Biochemist: What is the target, and what are we starting from?

Structural biologist: It is a transcriptional regulator from Pseudomonadota, and the chain we have may be only one of its domains. The binder is a nanobody, numbered straight along its chain. No measured affinities support anything I say here: the structures and the rankings both come out of computation.

Target sequence: MLEEALDAFVNNDLETGKLLLRDYANANVGFETLGEQLHKSPKSLMRMLSVEGNPRVDNLFAVVSQLKAREGVSLSVRASAGPR

Starting nanobody: QVQLQESGGGLVQAGGSLRLSCAASGITTNINIMAWYRQTPGKQRERIAIIITPDFAAYVDSVKGRFTISRDDAKNTMYLQMNSLIPEDTAVYYCNLMATIDDENVEFWGRGTQVTVSS

The predicted pose of the binder on its target:
């Protein structure tokens, strides 16, 4: 669940948060699809969420926003195509 | 040049409510992560809530269900609605903003606002 990743981030547990995001992405869309949606290479996204990755805020924002939007595709109209 | 200013703190009876505001100036993008921290004397400042998009936020267990973080990007303002307050919530509350500026993660802090909950 995406909520668990954010719960890890609020508790200053960056490593658990990255792991949960990586697992969620793999289980739901896959990094190839996520890369296409964000116009980033799948390898770059995987590295950002790896043990050694130190995500930039803008990239983390993009990943989370895209995954959250897909989670609510059937129900939510709040997600927009891009950042404001 | 980014500045964060908290308001809304004060003295409140246990069981009461407060709403904190954090006004951001000098920021030109809504691509950022905002958070509330709090600090009691003699302890390290702790993160208690974060918000990424207006409908995606998280909380530490000690405030979950009682506090609600929100953001109004049109006004560049973040809020913390604090309900069912207890004396243990007494602390200085700080707003925090993280963003990527010139390909670097940068962190900004407010000056803090005191919240005191009396029994």
């Amino acid at each position: 669940m995406l909520e668990e990743a954010l719960d890890a981030f609020v508790n200053n547990d960056l490593e658990t948060g990255k792991l949960l995001l990586r697992d969620y992405a793999n289980a739901n869309v896959g990094f190839e699809t996520l890369g296409e949606q964000l116009h980033k290479s799948p390898k770059s996204l995987m590295r950002m969420l790896s043990v050694e990755g130190n995500p930039r805020v803008d990239n983390l924002f993009a990943v989370v926003s895209q995954l959250k939007a897909r989670e609510g595709v059937s129900l939510s109209v709040r997600a927009s195509a891009g950042p404001r | 040049q980014v500045q964060l200013q908290e308001s809304g703190g004060g003295l409140v009876q246990a069981g009461g409510s407060l709403r904190l505001s954090c006004a951001a100036s000098g920021i030109t993008t809504n691509i950022n992560i905002m958070a509330w921290y709090r600090q009691t004397p003699g302890k390290q400042r702790e993160r208690i809530a974060i918000i990424i998009t207006p409908d995606f936020a998280a909380y530490v267990d000690s405030v979950k269900g009682r506090f609600t973080i929100s953001r109004d990007d049109a006004k560049n303002t973040m809020y913390l609605q604090m309900n069912s307050l207890i004396p243990e919530d007494t602390a200085v509350y700080y707003c925090n903003l993280m963003a990527t500026i010139d390909d670097e993660n940068v962190e900004f802090w407010g000056r803090g606002t005191q919240v005191t909950v009396s029994s």

Biochemist: Where on the target does the nanobody sit?

Structural biologist: On two helices and a nearby loop. Target residues L2, L6, F9, V10, V57, F61 and V64 make a greasy surface, with charged D7, R56, D58 and K68 around it. In the starting model, binder residues I50, I52 and F56 of CDR2 cover the greasy part, while T100, D103 and N105 of CDR3 reach the loop and the start of the second helix.

Biochemist: Take N105G in CDR3 first. Would one anticipate this variant to bind less well than the baseline?

Structural biologist: Yes, weaker binding is predicted. N105's side chain hydrogen-bonds to the backbone of target P55 and V57 and rests against R56 and V57. G105 keeps no steady contact, and the whole pose shifts, with I33 leaving V57 for F61. Probably the cost is the missing polar side chain. N105 stays.

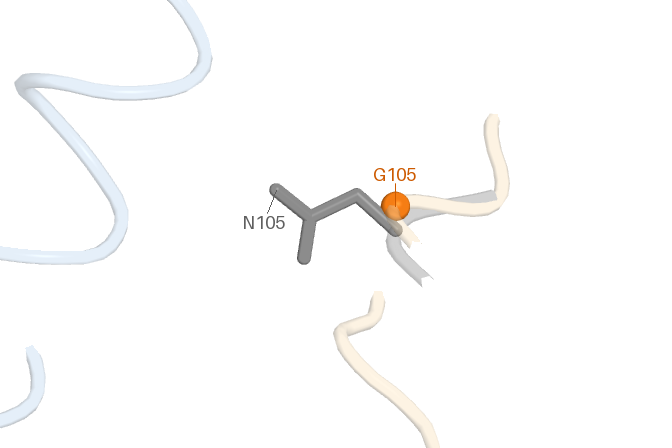
Close-up of N105G, with the old side chain gray, the new one orange and the target blue, the old binder laid onto the new pose; no target residue is close enough to be drawn. These views use one predicted model apiece and draw its polar contacts as dashes; some don't hold up in repeat predictions, and the text doesn't count them.

Biochemist: Now A58G+Y59G, at the end of CDR2. Would the pair count as an affinity-maturing change?

Structural biologist: Yes, it is predicted to mature affinity. A58 touches target L6 and V10, and G58 keeps only traces of that; position 59 has little contact before or after. Nearby, I52 gains F9 but loses L6 and F61, T53 gains S65, and F56 gains A5. That mix doesn't clearly explain the gain, and the two mutations aren't separated. Both glycines enter the baseline.

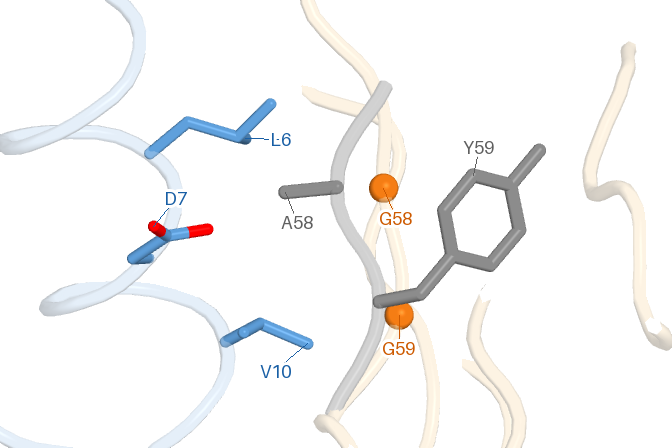
Close-up of A58G and Y59G, with target residues L6, D7 and V10.

Biochemist: How should I50D+F56I rank against that new baseline?

Structural biologist: Far below it, by prediction. I50 lies on target V10, and F56 sits among L2, A5, L6, F9, V64 and K68. The model can't place the variant reliably, so its contacts can't be read. A charged aspartate facing a greasy surface is a likely problem, but the pair doesn't show how much each mutation costs. The baseline is unchanged.

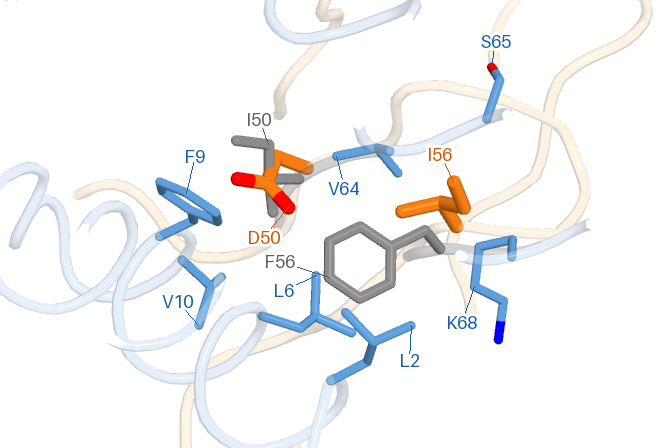
Close-up of I50D and F56I, the variant laid onto the earlier design's pose, with target residues L2, L6, F9, V10, V64, S65 and K68.

Biochemist: Then F56L by itself. Is binding lost?

Structural biologist: Yes, a large decline is predicted, and again no trustworthy pose emerges. Leucine is still greasy, so greasiness alone doesn't seem to be enough here; the likely lack is phenylalanine's flat aromatic ring. F56 is retained.

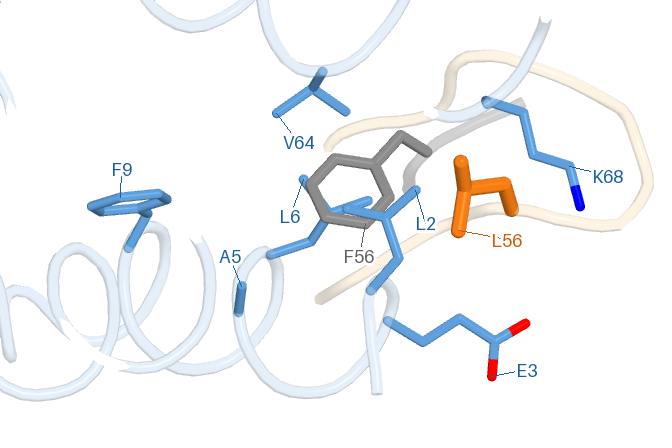
Close-up of F56L, with target residues L2, E3, A5, L6, F9, V64 and K68.

Biochemist: Back to CDR3 with T100Y+N105S. Would you expect weaker binding than the baseline?

Structural biologist: Yes, much weaker binding is predicted. T100's side chain hydrogen-bonds to the backbone of target V57 and D58, and N105's does the same with P55 and V57. The variant has no dependable pose. Tyrosine is much bulkier than threonine and serine is shorter than asparagine, so either could disturb this contact; the pair can't say which. Neither is kept.

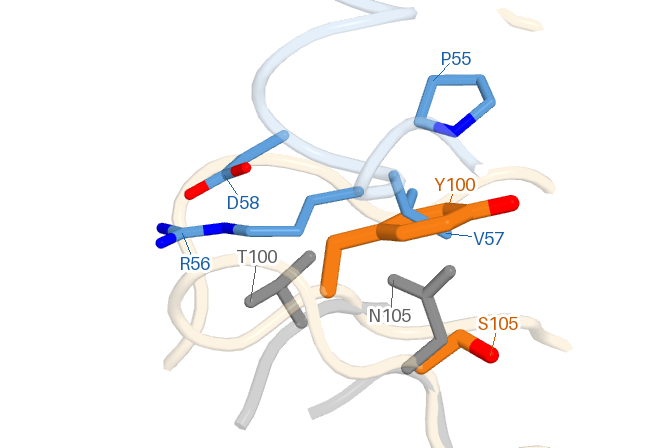
Close-up of T100Y and N105S, the variant laid onto the earlier design's pose, with target residues P55, R56, V57 and D58.

Biochemist: What about N32S+G59N? Does that mature affinity?

Structural biologist: No, affinity is predicted to stay about flat. Position 32 grazes target V57 and F61 with either residue, and position 59 grazes V10 with either. T53 loses S65 and F56 loses A5, without a visible penalty. Residues with so little contact plausibly have little to give or lose. The baseline stands, with N32 and G59.

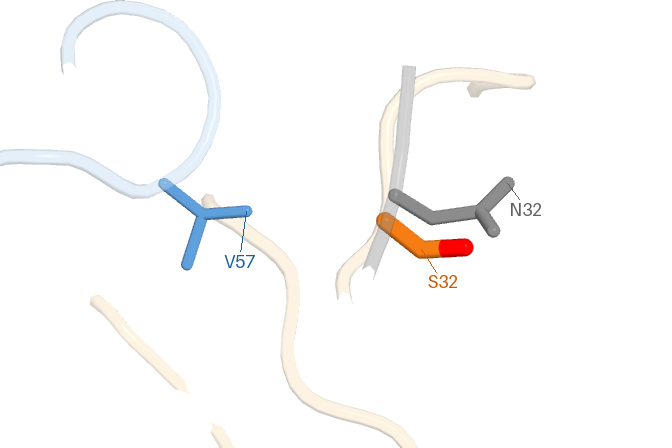
Close-up of N32S, with target residue V57.

Biochemist: F56L comes round again, now as F56L+M98I. Where does it rank?

Structural biologist: Far below the baseline, by prediction, and without a reliable pose. F56L alone is already predicted to do that much harm, so losing the aromatic ring may account for it. M98 has only a slight contact with target V57, and the effect of M98I can't be judged from this pair. Both original residues remain.

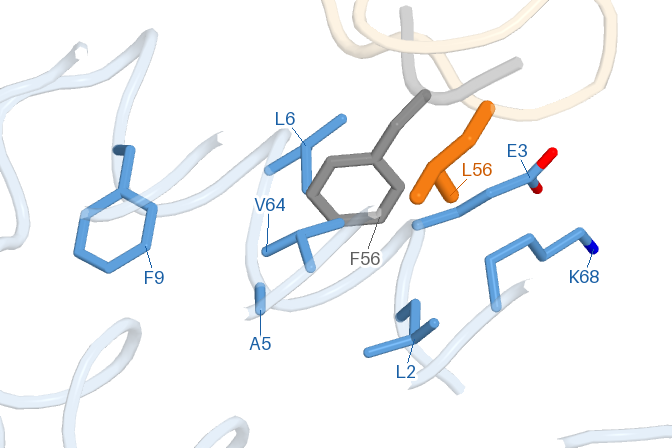
Close-up of F56L, with target residues L2, E3, A5, L6, F9, V64 and K68.

Biochemist: Is binding lost with T53P in CDR2?

Structural biologist: Yes, and the predicted loss is large. T53 rests on target F61, V64 and S65; with proline the model finds no pose it can stand behind. Proline stiffens the backbone and lacks threonine's hydroxyl, so the loop may no longer fit as before. T53 stays.

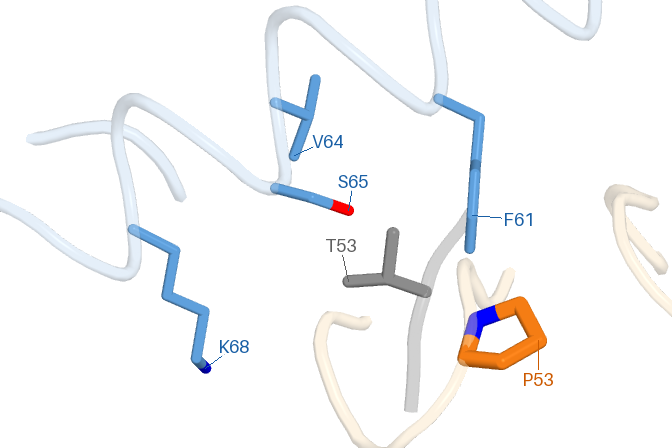
Close-up of T53P, with target residues F61, V64, S65 and K68.

Biochemist: Next, I31A+N105D. Would this variant be expected to bind less well?

Structural biologist: No, better binding is predicted. A31 still touches target D58 and F61 despite being smaller. D105 stays against R56 and V57 and keeps the side-chain hydrogen bond to V57's backbone, though not the one to P55. One possible reason is that aspartate's negative charge suits positive R56, but the mutations come together and neither can be credited alone. Both join the baseline.

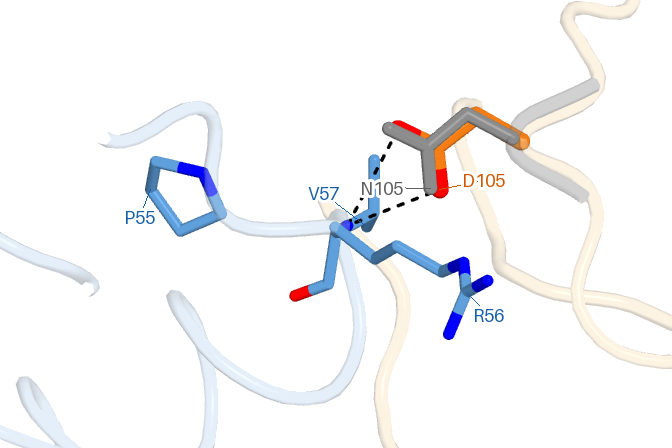
Close-up of N105D, with target residues P55, R56 and V57.

Biochemist: And D55Q+G59L, both in CDR2: affinity-maturing or not?

Structural biologist: Not: the prediction is a large erosion. D55 lies against target K68, and its backbone hydrogen-bonds to it. Q55 still touches K68, but that hydrogen bond is gone, and so is the negative charge facing lysine, which may matter. L59 adds only a faint brush with D7. The pair leaves the blame unassigned, and the baseline holds.

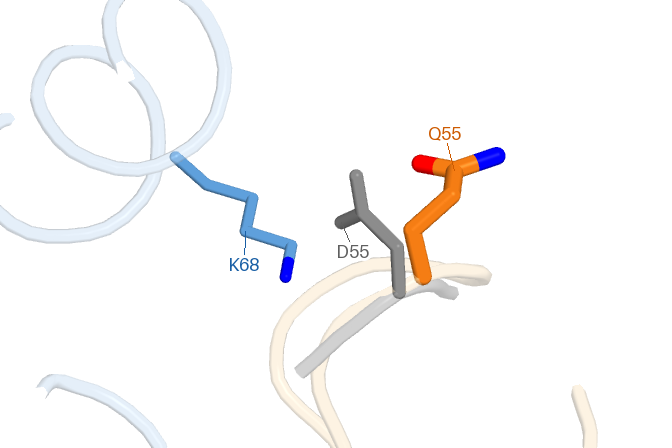
Close-up of D55Q, with target residue K68.

Biochemist: T53V is a gentler swap than proline. How does it rank?

Structural biologist: Below the baseline, by a plain predicted margin. V53 touches the same target residues, F61 and S65, and is close to threonine in size. What it lacks is the polar hydroxyl, a plausible reason. Nearby, D55 loses its contacts with K68 and F56 loses F9, though I50 and I52 pick up L6. T53 is kept.

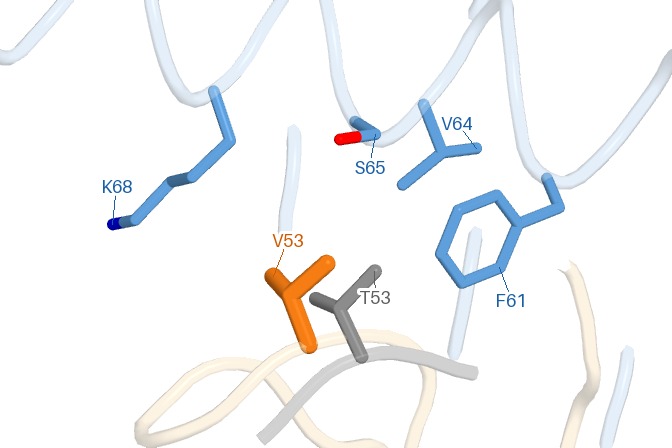
Close-up of T53V, with target residues F61, V64, S65 and K68.

Biochemist: Position 50 returns, with I50L. Is binding lost?

Structural biologist: No, a gain is predicted. Both residues rest on target F9 and V10, so the listed contacts don't explain the improvement. Leucine has the same size and greasiness in a different shape, which may simply fit better. L50 goes into the baseline.

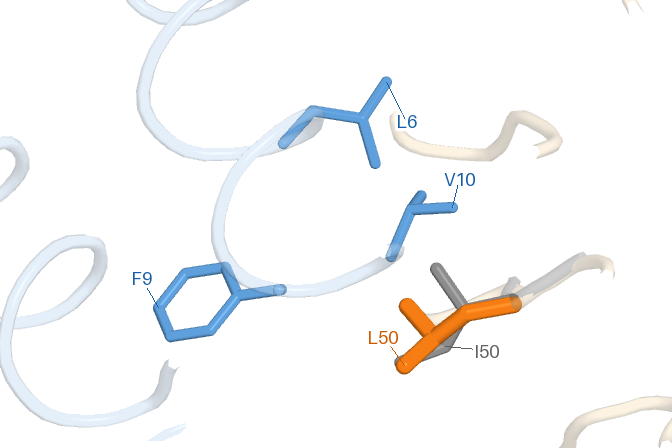
Close-up of I50L, with target residues L6, F9 and V10.

Biochemist: Now D103W in CDR3. Should we anticipate weaker binding?

Structural biologist: Yes, far weaker, according to the prediction. D103 forms a salt bridge with target R56. W103 still lies against R56 but has no charge to pair with it, which is the likely cost. D103 stays.

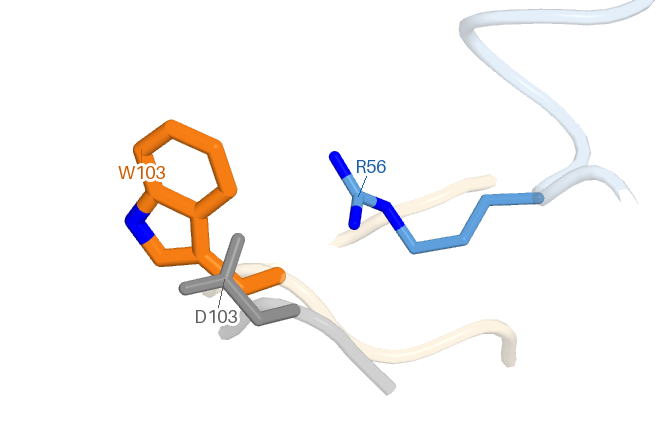
Close-up of D103W, with target residue R56.

Biochemist: G59Y puts the starting tyrosine back. Does it mature affinity in this baseline?

Structural biologist: No, it is predicted to erode it severely. Y59 does gain a backbone hydrogen bond to target D7. Meanwhile T53 loses S65, F56 loses A5, and D55 loses its backbone hydrogen bond to K68. Tyrosine's bulk may be crowding the loop, since the smaller asparagine was tolerated here. G59 remains.

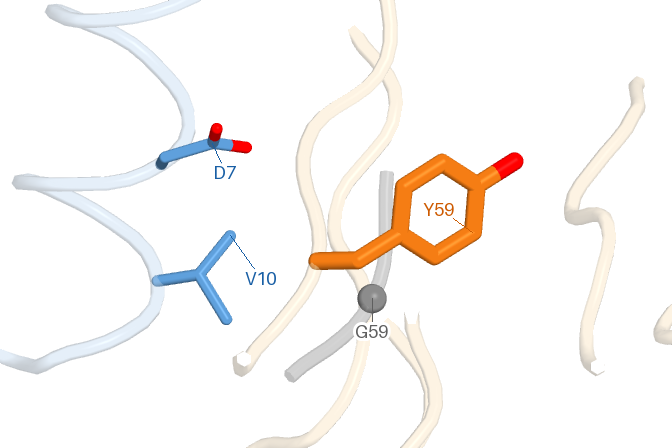
Close-up of G59Y, with target residues D7 and V10.

Biochemist: Where would I33Y, in CDR1, rank?

Structural biologist: Far below the baseline in the predictions. I33 rests on target V57, and the tyrosine variant has no pose worth trusting. A larger side chain with a polar hydroxyl probably suits this greasy contact poorly. I33 is kept.

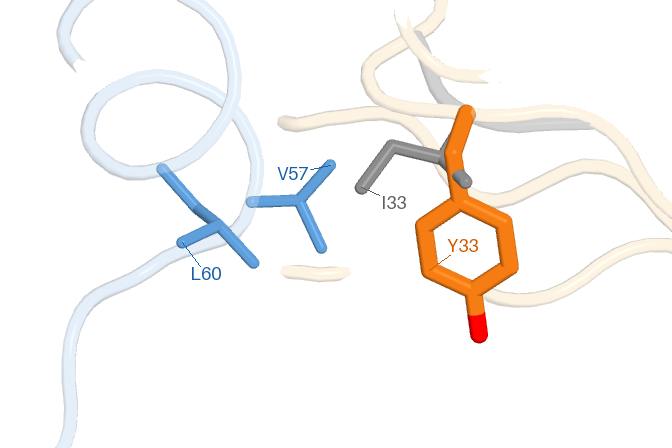
Close-up of I33Y, the variant laid onto the earlier design's pose, with target residues V57 and L60.

Biochemist: F56W+G58V keeps an aromatic at 56. Is binding preserved?

Structural biologist: No, a steep decline is predicted, with no reliable pose. Both mutations add bulk where CDR2 meets the greasy surface, and there may be no room for it. Which one does the damage is unclear. F56 and G58 stay.

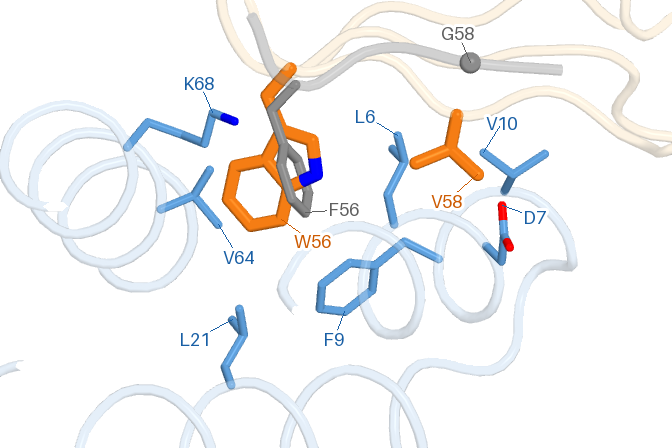
Close-up of F56W and G58V, the variant laid onto the earlier design's pose, with target residues L6, D7, F9, V10, L21, V64 and K68.

Biochemist: And D55Y+D103E? Glutamate at least keeps the charge.

Structural biologist: Even so, much weaker binding is predicted. E103 touches target R56 and makes a backbone hydrogen bond to it, but the salt bridge is no longer seen. Y55 hardly meets K68, and D55's backbone hydrogen bond there is lost. Glutamate is longer than aspartate, which may upset the pairing, yet D55Y could equally be responsible. The baseline is unchanged.

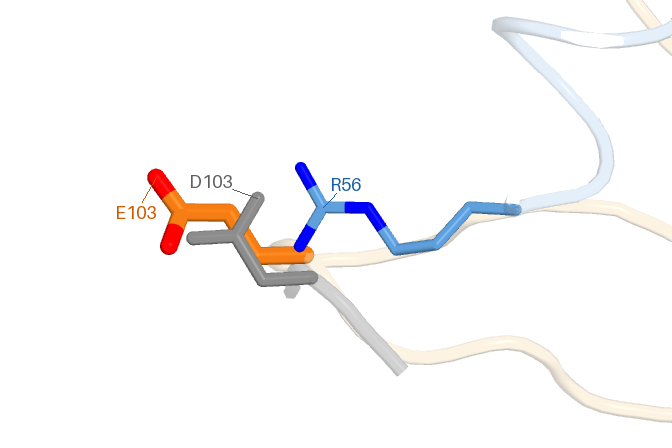
Close-up of D103E, with target residue R56.

Biochemist: So which design comes out on top?

Structural biologist: The I50L variant, which carries I31A, I50L, A58G, Y59G and N105D together. It is predicted to bind far better than the starting nanobody, and its modelled interface is confident.

Best design: QVQLQESGGGLVQAGGSLRLSCAASGITTNANIMAWYRQTPGKQRERIALIITPDFAGGVDSVKGRFTISRDDAKNTMYLQMNSLIPEDTAVYYCNLMATIDDEDVEFWGRGTQVTVSS

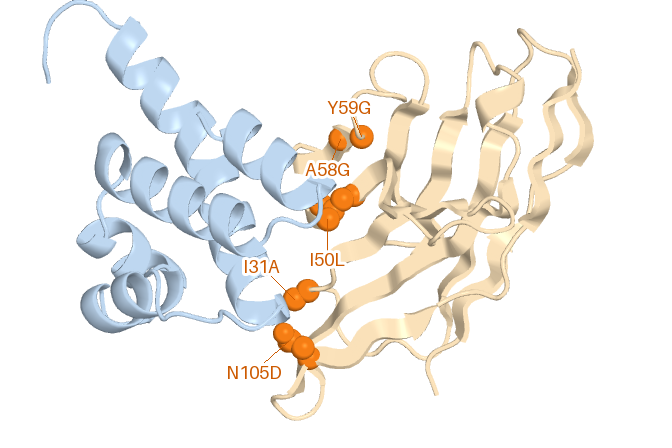
The whole final complex, target pale blue and binder pale orange, with the side chains that differ from the start as orange spheres.

Biochemist: What does this target want from a binder?

Structural biologist: The predictions favor a greasy CDR2 centre. Position 56 wants phenylalanine: leucine fails alone, and isoleucine and tryptophan fail in company. Position 50 favors leucine over isoleucine, and aspartate there looks risky, though it was only tried beside F56I. Isoleucine at 33 should stay against V57.

Around that centre, polarity and charge matter. Threonine at 53 beats valine and proline. Aspartate at 103 pairs with R56, and tryptophan can't replace it; glutamate remains uncertain. Position 105 needs a side chain that can hydrogen-bond to the target backbone: glycine loses, and aspartate does well alongside I31A. Aspartate at 55, facing K68, is worth keeping, though both its replacements came with other mutations.

At 59, stay small: glycine works and asparagine seems tolerated, but tyrosine is costly. Glycine at 58 is supported only as part of a pair. Above all, avoid adding bulk or removing charge where the binder already fits closely.